# Side-chain replacements in a nanobody designed against FliS

The target was the bacterial flagellar export chaperone FliS: MKQPGPQYLKTMVETASPVRNIVALYEKCLLHLTSARKSLAAGEIACKAESLRKAMDILFYLDKALDGAEPEAAQPLHASYQMILAQLSVANSENSPEALGLAEKWLAGLLEAWQGIAPDGKKTGPGGKYP

The starting nanobody, numbered sequentially rather than by an antibody scheme, was: QLQLVESGGGLVQPGGSLRLSCEASGFTVSLFIMGWYRQAPGKQRELVAFIFFGGLTYYADSVKGRFTISRDNAKNTVYLQMNSLRPEDTAIYYCAAIGVRLGTLSAYWGKGTPVTVSS

Folding the sequences together gives this model.
Amino acid sequence: MKQPGPQYLKTMVETASPVRNIVALYEKCLLHLTSARKSLAAGEIACKAESLRKAMDILFYLDKALDGAEPEAAQPLHASYQMILAQLSVANSENSPEALGLAEKWLAGLLEAWQGIAPDGKKTGPGGKYP
Amino acid sequence: QLQLVESGGGLVQPGGSLRLSCEASGFTVSLFIMGWYRQAPGKQRELVAFIFFGGLTYYADSVKGRFTISRDNAKNTVYLQMNSLRPEDTAIYYCAAIGVRLGTLSAYWGKGTPVTVSS
């Protein structure tokens, strides 16, 4: 089964608006966490680890992308991504549904924030109509 | 237009308390990462605390257990309750809203409110 690689993530980010790119990455990350949760519940430890690796790869990419932002503006998101990564590391090493749940909660909260400023709330069509 | 207005700063004795307020207009605070930063004379501005959209909070080690960040969505306001204040907490405290604007991550800053802790 062919997994999404760095090229797929790069192409997706480069061909959509920056906010929609972030939303898509968070959504994909959460899908991987859902897969990890199912695998963990089924005792499928190798599948759980692979799903967590995919989620962590997305978070590493998001954290690296903060290098382009104002350093002070990046601090809360950097701290957030590091906290999520730490929980996923515990979830993976200890097979902990609790650590996985904490990571899911944090990431879902971040996703809600980004969705509130997604481009479909800013533009209504060609030419940029505003009230 | 985005605006953040801090208030509640002042002079207080060591061991005292202050409550800082940050009233936002032009955006909804629950849709941004809201944070308090501080800058002491001659030092870099540092993150003190922030609150995420789901209510998750973070505190710098130097203030953990003494400061509490909170949000009142009905008043579109973020607070910093500062207890057990120490002289080293003396700084200008800035409210910040962090989000994406024009495809990049940016902080929107208030003017700051000074806090002086001294005998």

All structures and binding effects here were computed from a model's assessment of the interface, and none was measured.

## 1. F50L

Replacing F50 in CDR2 with leucine was predicted to diminish binding. The phenylalanine had rested against target P76, while the leucine variant could not be placed reliably. Aromatic faces pair well with proline rings, so the flat surface may have mattered. F50 stayed.

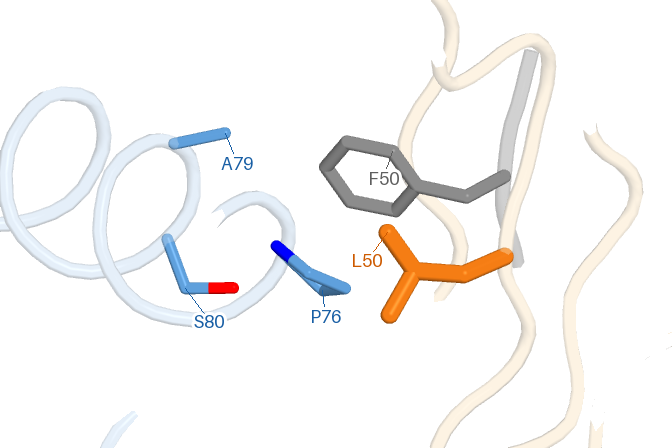
F50L beside target P76, A79 and S80, with the old side chain in gray, the new one in orange and target residues in blue. The close-ups each come from a single predicted structure, whose polar contacts are dashed; the text counts only contacts that most of the models share.

## 2. F52L

The predicted effect of F52L, also in CDR2, was positive. Leucine kept the contacts with target W106 and L110 and added G109, suggesting that a smaller hydrophobic group fitted this helix better. Elsewhere, binder S106 met target E70, while binder F53 and I98 lost target A113 and P76, respectively. This became the best design so far.

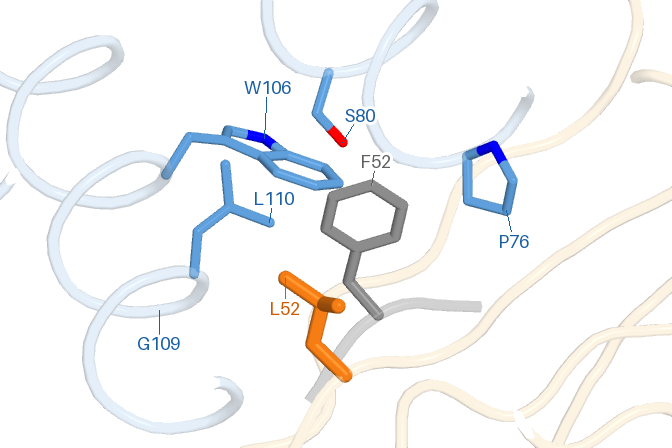
F52L with target W106, G109, L110 and nearby residues.

## 3. I98Y

Predicted affinity was much lower with I98Y in CDR3. Isoleucine had sat against target A73, and tyrosine left no dependable model of the complex. There was probably too little room for a large ring so close to the helix. I98 was retained.

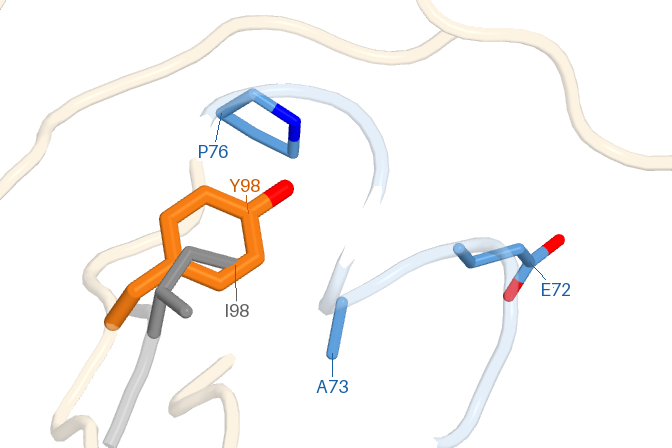
I98Y near target E72, A73 and P76.

## 4. F50I

F50I was predicted to diminish binding sharply and was dropped. The ring now touched both P76 and W106 of the target, whereas the isoleucine variant had no convincing placement. Together with F50L, this suggested that hydrophobicity alone could not substitute for phenylalanine's shape and reach.

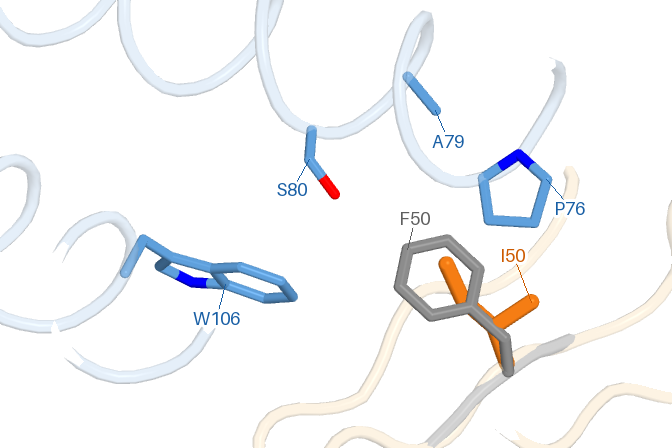
F50I laid onto the earlier design's pose, with target P76, A79, S80 and W106.

## 5. L31Y

L31Y in CDR1 left predicted affinity about the same. Leucine had only grazed target A113, G116 and I117, and tyrosine brushed A113 in a shifted pose. Neither side chain appeared to contribute much, and L31 stayed.

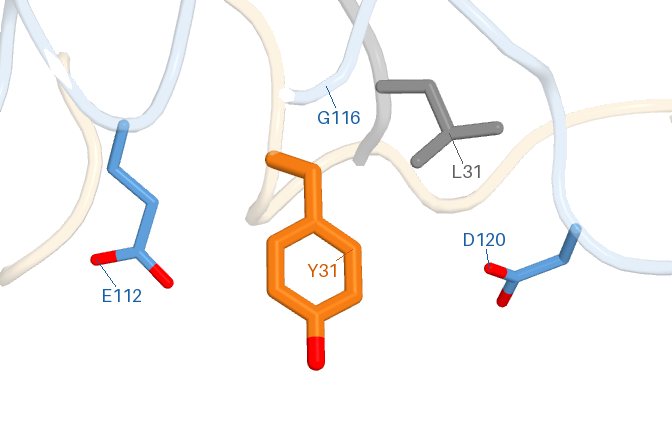
L31Y with target E112, G116 and D120.

## 6. F32Y

The predicted effect of F32Y in CDR1 was neutral. Phenylalanine had made marginal contact with target I117, and tyrosine found no consistent partner, although binder F53 regained target A113. In this pose the added hydroxyl probably lay outside the packed interface. The replacement was not kept.

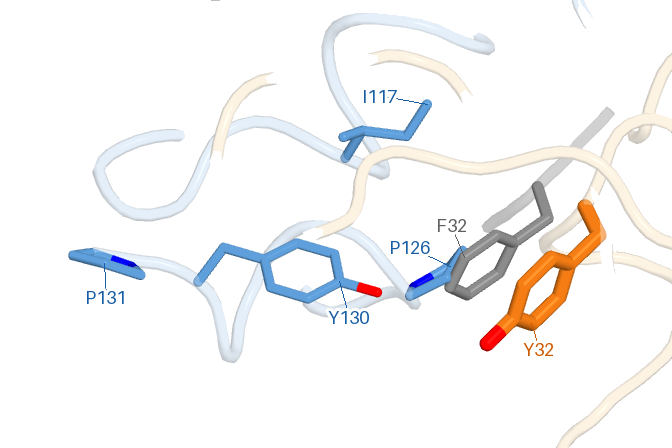
F32Y with target I117, P126, Y130 and P131.

## 7. I98L

I98L had a strongly negative predicted effect and was discarded. Leucine kept target A73 and even reached L77, but binder L105 and A107 both lost backbone hydrogen bonds to target E70. Moving the side chain's branch point may have disturbed CDR3, at a cost that the extra hydrophobic contact could not repay.

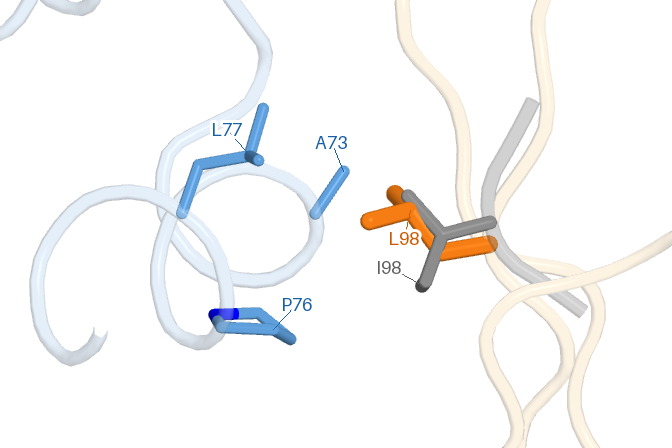
I98L beside target A73, P76 and L77.

## 8. L56E

With L56E in CDR2, predicted affinity was lower. Both side chains lay against target K105 and W106, and binder F53 picked up target A113. Glutamate can pair with lysine, but no salt bridge appeared, and a charged group was probably a poorer neighbor for the tryptophan. L56 remained.

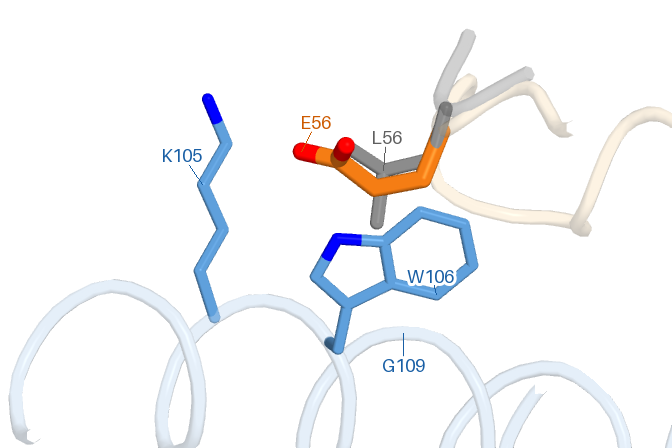
L56E next to target K105, W106 and G109.

## 9. I33L

I33L in CDR1 was predicted to boost binding. Isoleucine had skimmed target P76, L77 and A113, while leucine skimmed only P76. Binder L52 also lost target G109, and target E70 lost its backbone hydrogen bond with binder L105 and its contact with binder S106. These changes did not explain the gain. I33L joined F52L in the best design so far.

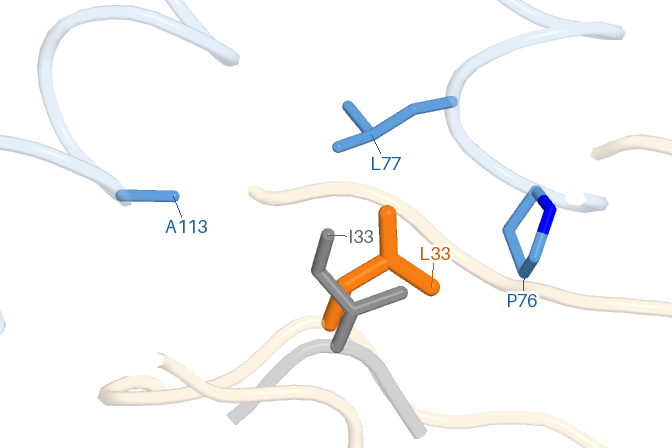
I33L with target P76, L77 and A113.

## 10. L31R

The predicted effect of L31R was negative, so L31 stayed. Leucine's light contacts with target A113 and I117 gave way to an arginine with no stable partner. The nanobody shifted, and its V100 came away from target I117. That indirect loss of hydrophobic packing may have been the main cost.

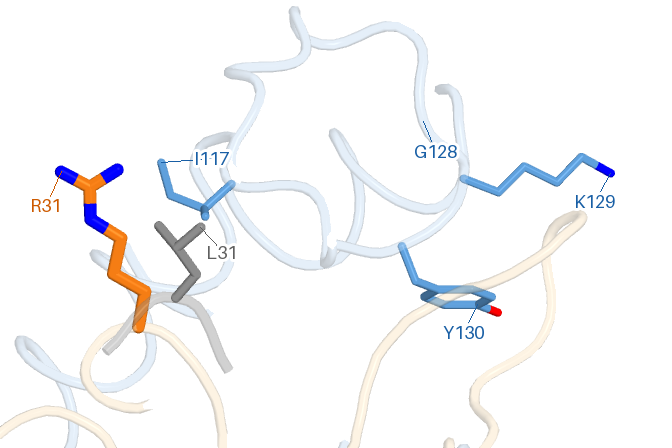
L31R near target I117, G128, K129 and Y130.

## 11. G54S

Predicted affinity was higher with G54S in CDR2. Glycine had scarcely reached target K105, and serine only brushed G109 and E112, but the pose changed. Binder F32 now nestled against target L77 and L110, and binder S30 met target I117, while binder F50 and L56 gave up target A79 and M83, respectively.

Serine restricts the backbone more than glycine does, so it may have favored an orientation that drew CDR1 into the hydrophobic surface. G54S was carried forward with F52L and I33L.

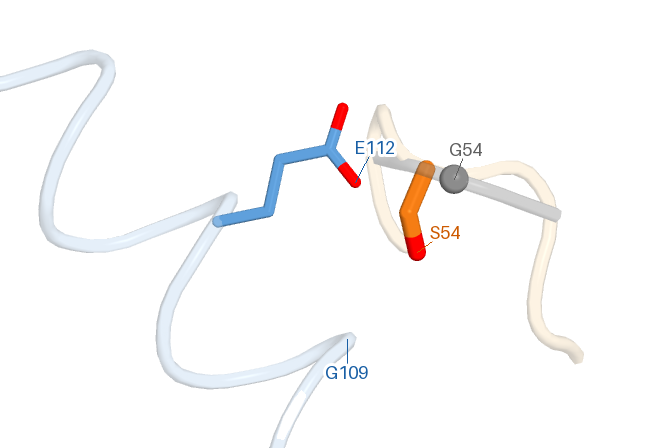
G54S with target G109 and E112, the old binder laid onto the new pose.

## 12. L52F

Restoring phenylalanine through L52F was predicted to diminish binding. The ring kept target W106 and L110 and added A113, and binder S54 gained a hydrogen bond to the target G109 backbone. However, binder F32, R45 and F50 lost packing against target L110, E72 and W106, respectively. The larger residue seemed to gain contact at the expense of others, and L52 was kept.

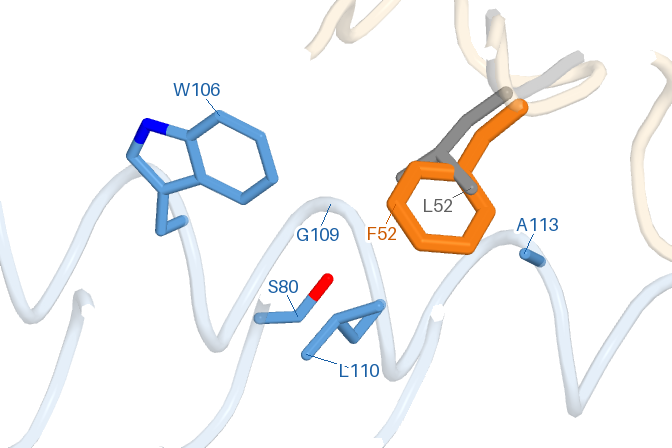
L52F among target S80, W106, G109, L110 and A113.

## 13. F32Y

On this background, F32Y gave much lower predicted affinity and was rejected. F32 was now surrounded by target L77, L110, A113, W114 and I117, and the tyrosine variant could not be positioned with confidence. The hydroxyl tolerated in trial 6 would presumably have been forced into a nonpolar pocket, so the cost of the same replacement appeared to depend on the pose.

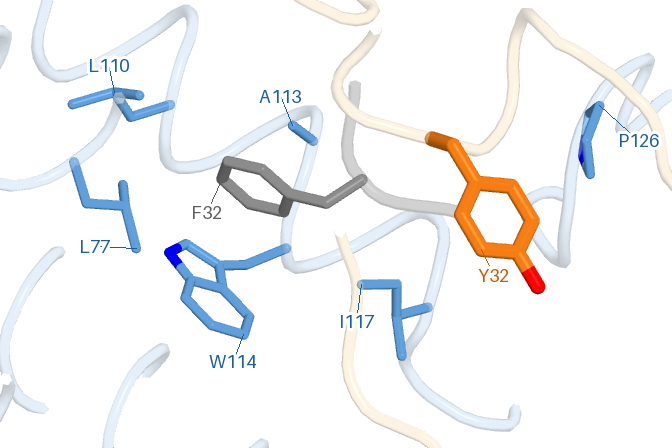
F32Y laid onto the earlier design's pose, with target L77, L110, A113, W114, I117 and P126.

## 14. T28R

T28R in CDR1 was predicted to diminish binding greatly. Threonine had no persistent target contact, and arginine merely grazed target Y130. The pose shifted, bringing gains that included a backbone hydrogen bond between binder L105 and target E70. But binder F32 lost target L77 and L110, and binder S30 lost target I117, which probably outweighed those gains. T28 stayed.

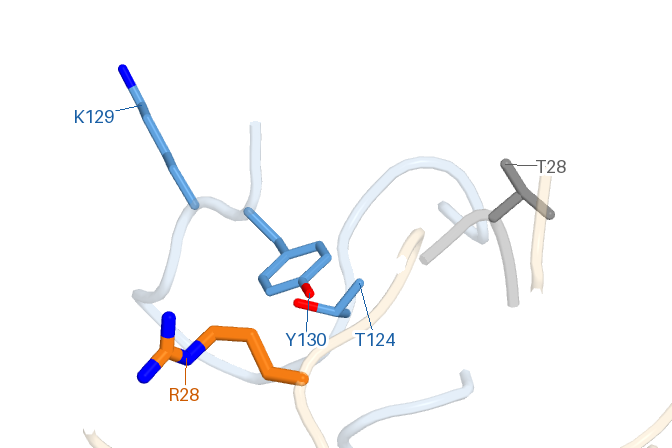
T28R with target T124, K129 and Y130, the old binder laid onto the new pose.

## 15. L33I

The reversal L33I had a strongly negative predicted effect. Leucine had by now settled against target P76, whereas isoleucine only skimmed P76 and L77. In the altered pose, binder L105 gained target W114, but binder S30 and F32 lost the same contacts as in trial 14. Isoleucine's branching near the backbone may have hindered the seating of CDR1, and L33 was retained.

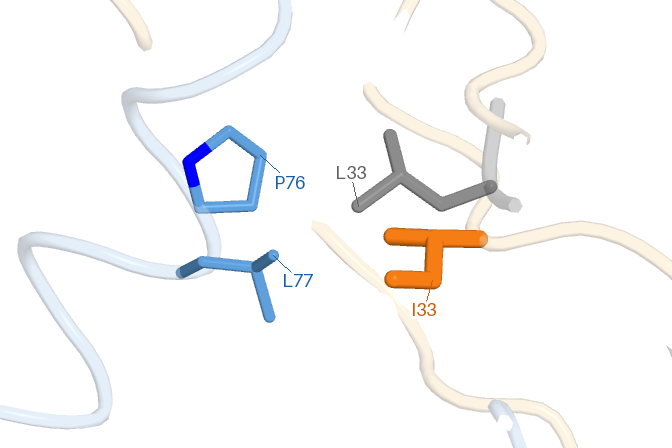
L33I beside target P76 and L77.

## 16. S54L

Predicted affinity was lower with S54L. Where serine had lightly touched target G109 and E112, leucine pressed against G109. Binder F53 gained target E112 and binder L105 traded target A73 for W114, while binder L52 and L56 lost target W106 and K105, respectively. The added bulk may have lifted these CDR2 neighbors off the helix, and S54 stayed.

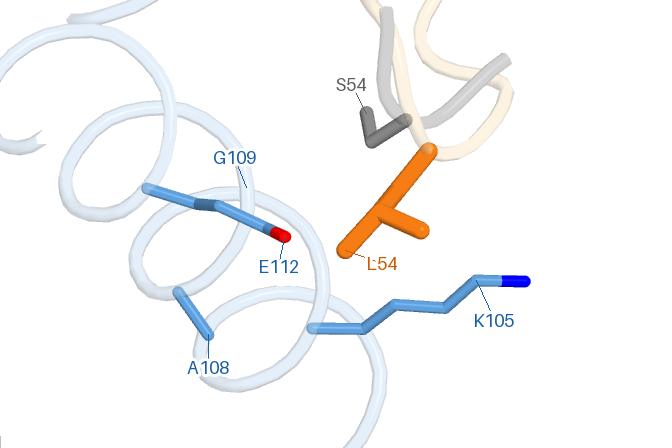
S54L with target K105, A108, G109 and E112, the old binder laid onto the new pose.

## The best design and what FliS wants from a binder

The best design overall carried I33L, F52L and G54S: QLQLVESGGGLVQPGGSLRLSCEASGFTVSLFLMGWYRQAPGKQRELVAFILFSGLTYYADSVKGRFTISRDNAKNTVYLQMNSLRPEDTAIYYCAAIGVRLGTLSAYWGKGTPVTVSS

Its predicted affinity was much higher than that of the start, and its interface was modelled with confidence.

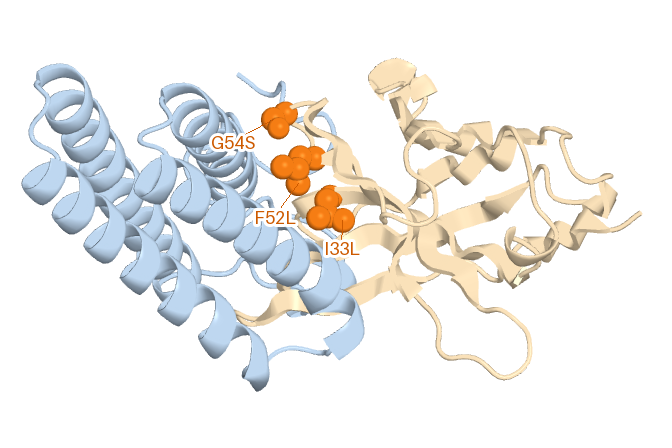
The final complex, with FliS in pale blue, the nanobody in pale orange and side chains that differ from the start as orange spheres.

The predictions favored closely fitted hydrophobic side chains against the target's helices. Binder F32 occupied the patch formed by target L77, L110, A113, W114 and I117, and an aromatic F50 spanned target P76 and W106. Leucine was preferred at binder position 33, against target P76, and at 52 and 56, around target W106. Isoleucine was favored at binder position 98, over target A73, and a small serine at 54.

Polar contacts completed the modelled interface, although their binder residues were never varied. Binder R45 formed a salt bridge with target E72, binder Y37 hydrogen bonded to that glutamate's backbone, and the backbone of binder A107 bonded to target E70.

The predictions disfavored aliphatic replacements at binder position 50, extra bulk at 52 or 54, leucine or tyrosine at 98, isoleucine at 33, and a hydroxyl on F32 once it was enclosed. Arginine at 28 or 31 and glutamate at 56 also fared poorly. A new local contact often came with losses elsewhere, so the predictions favored preserving the fit of the whole interface, especially around F32.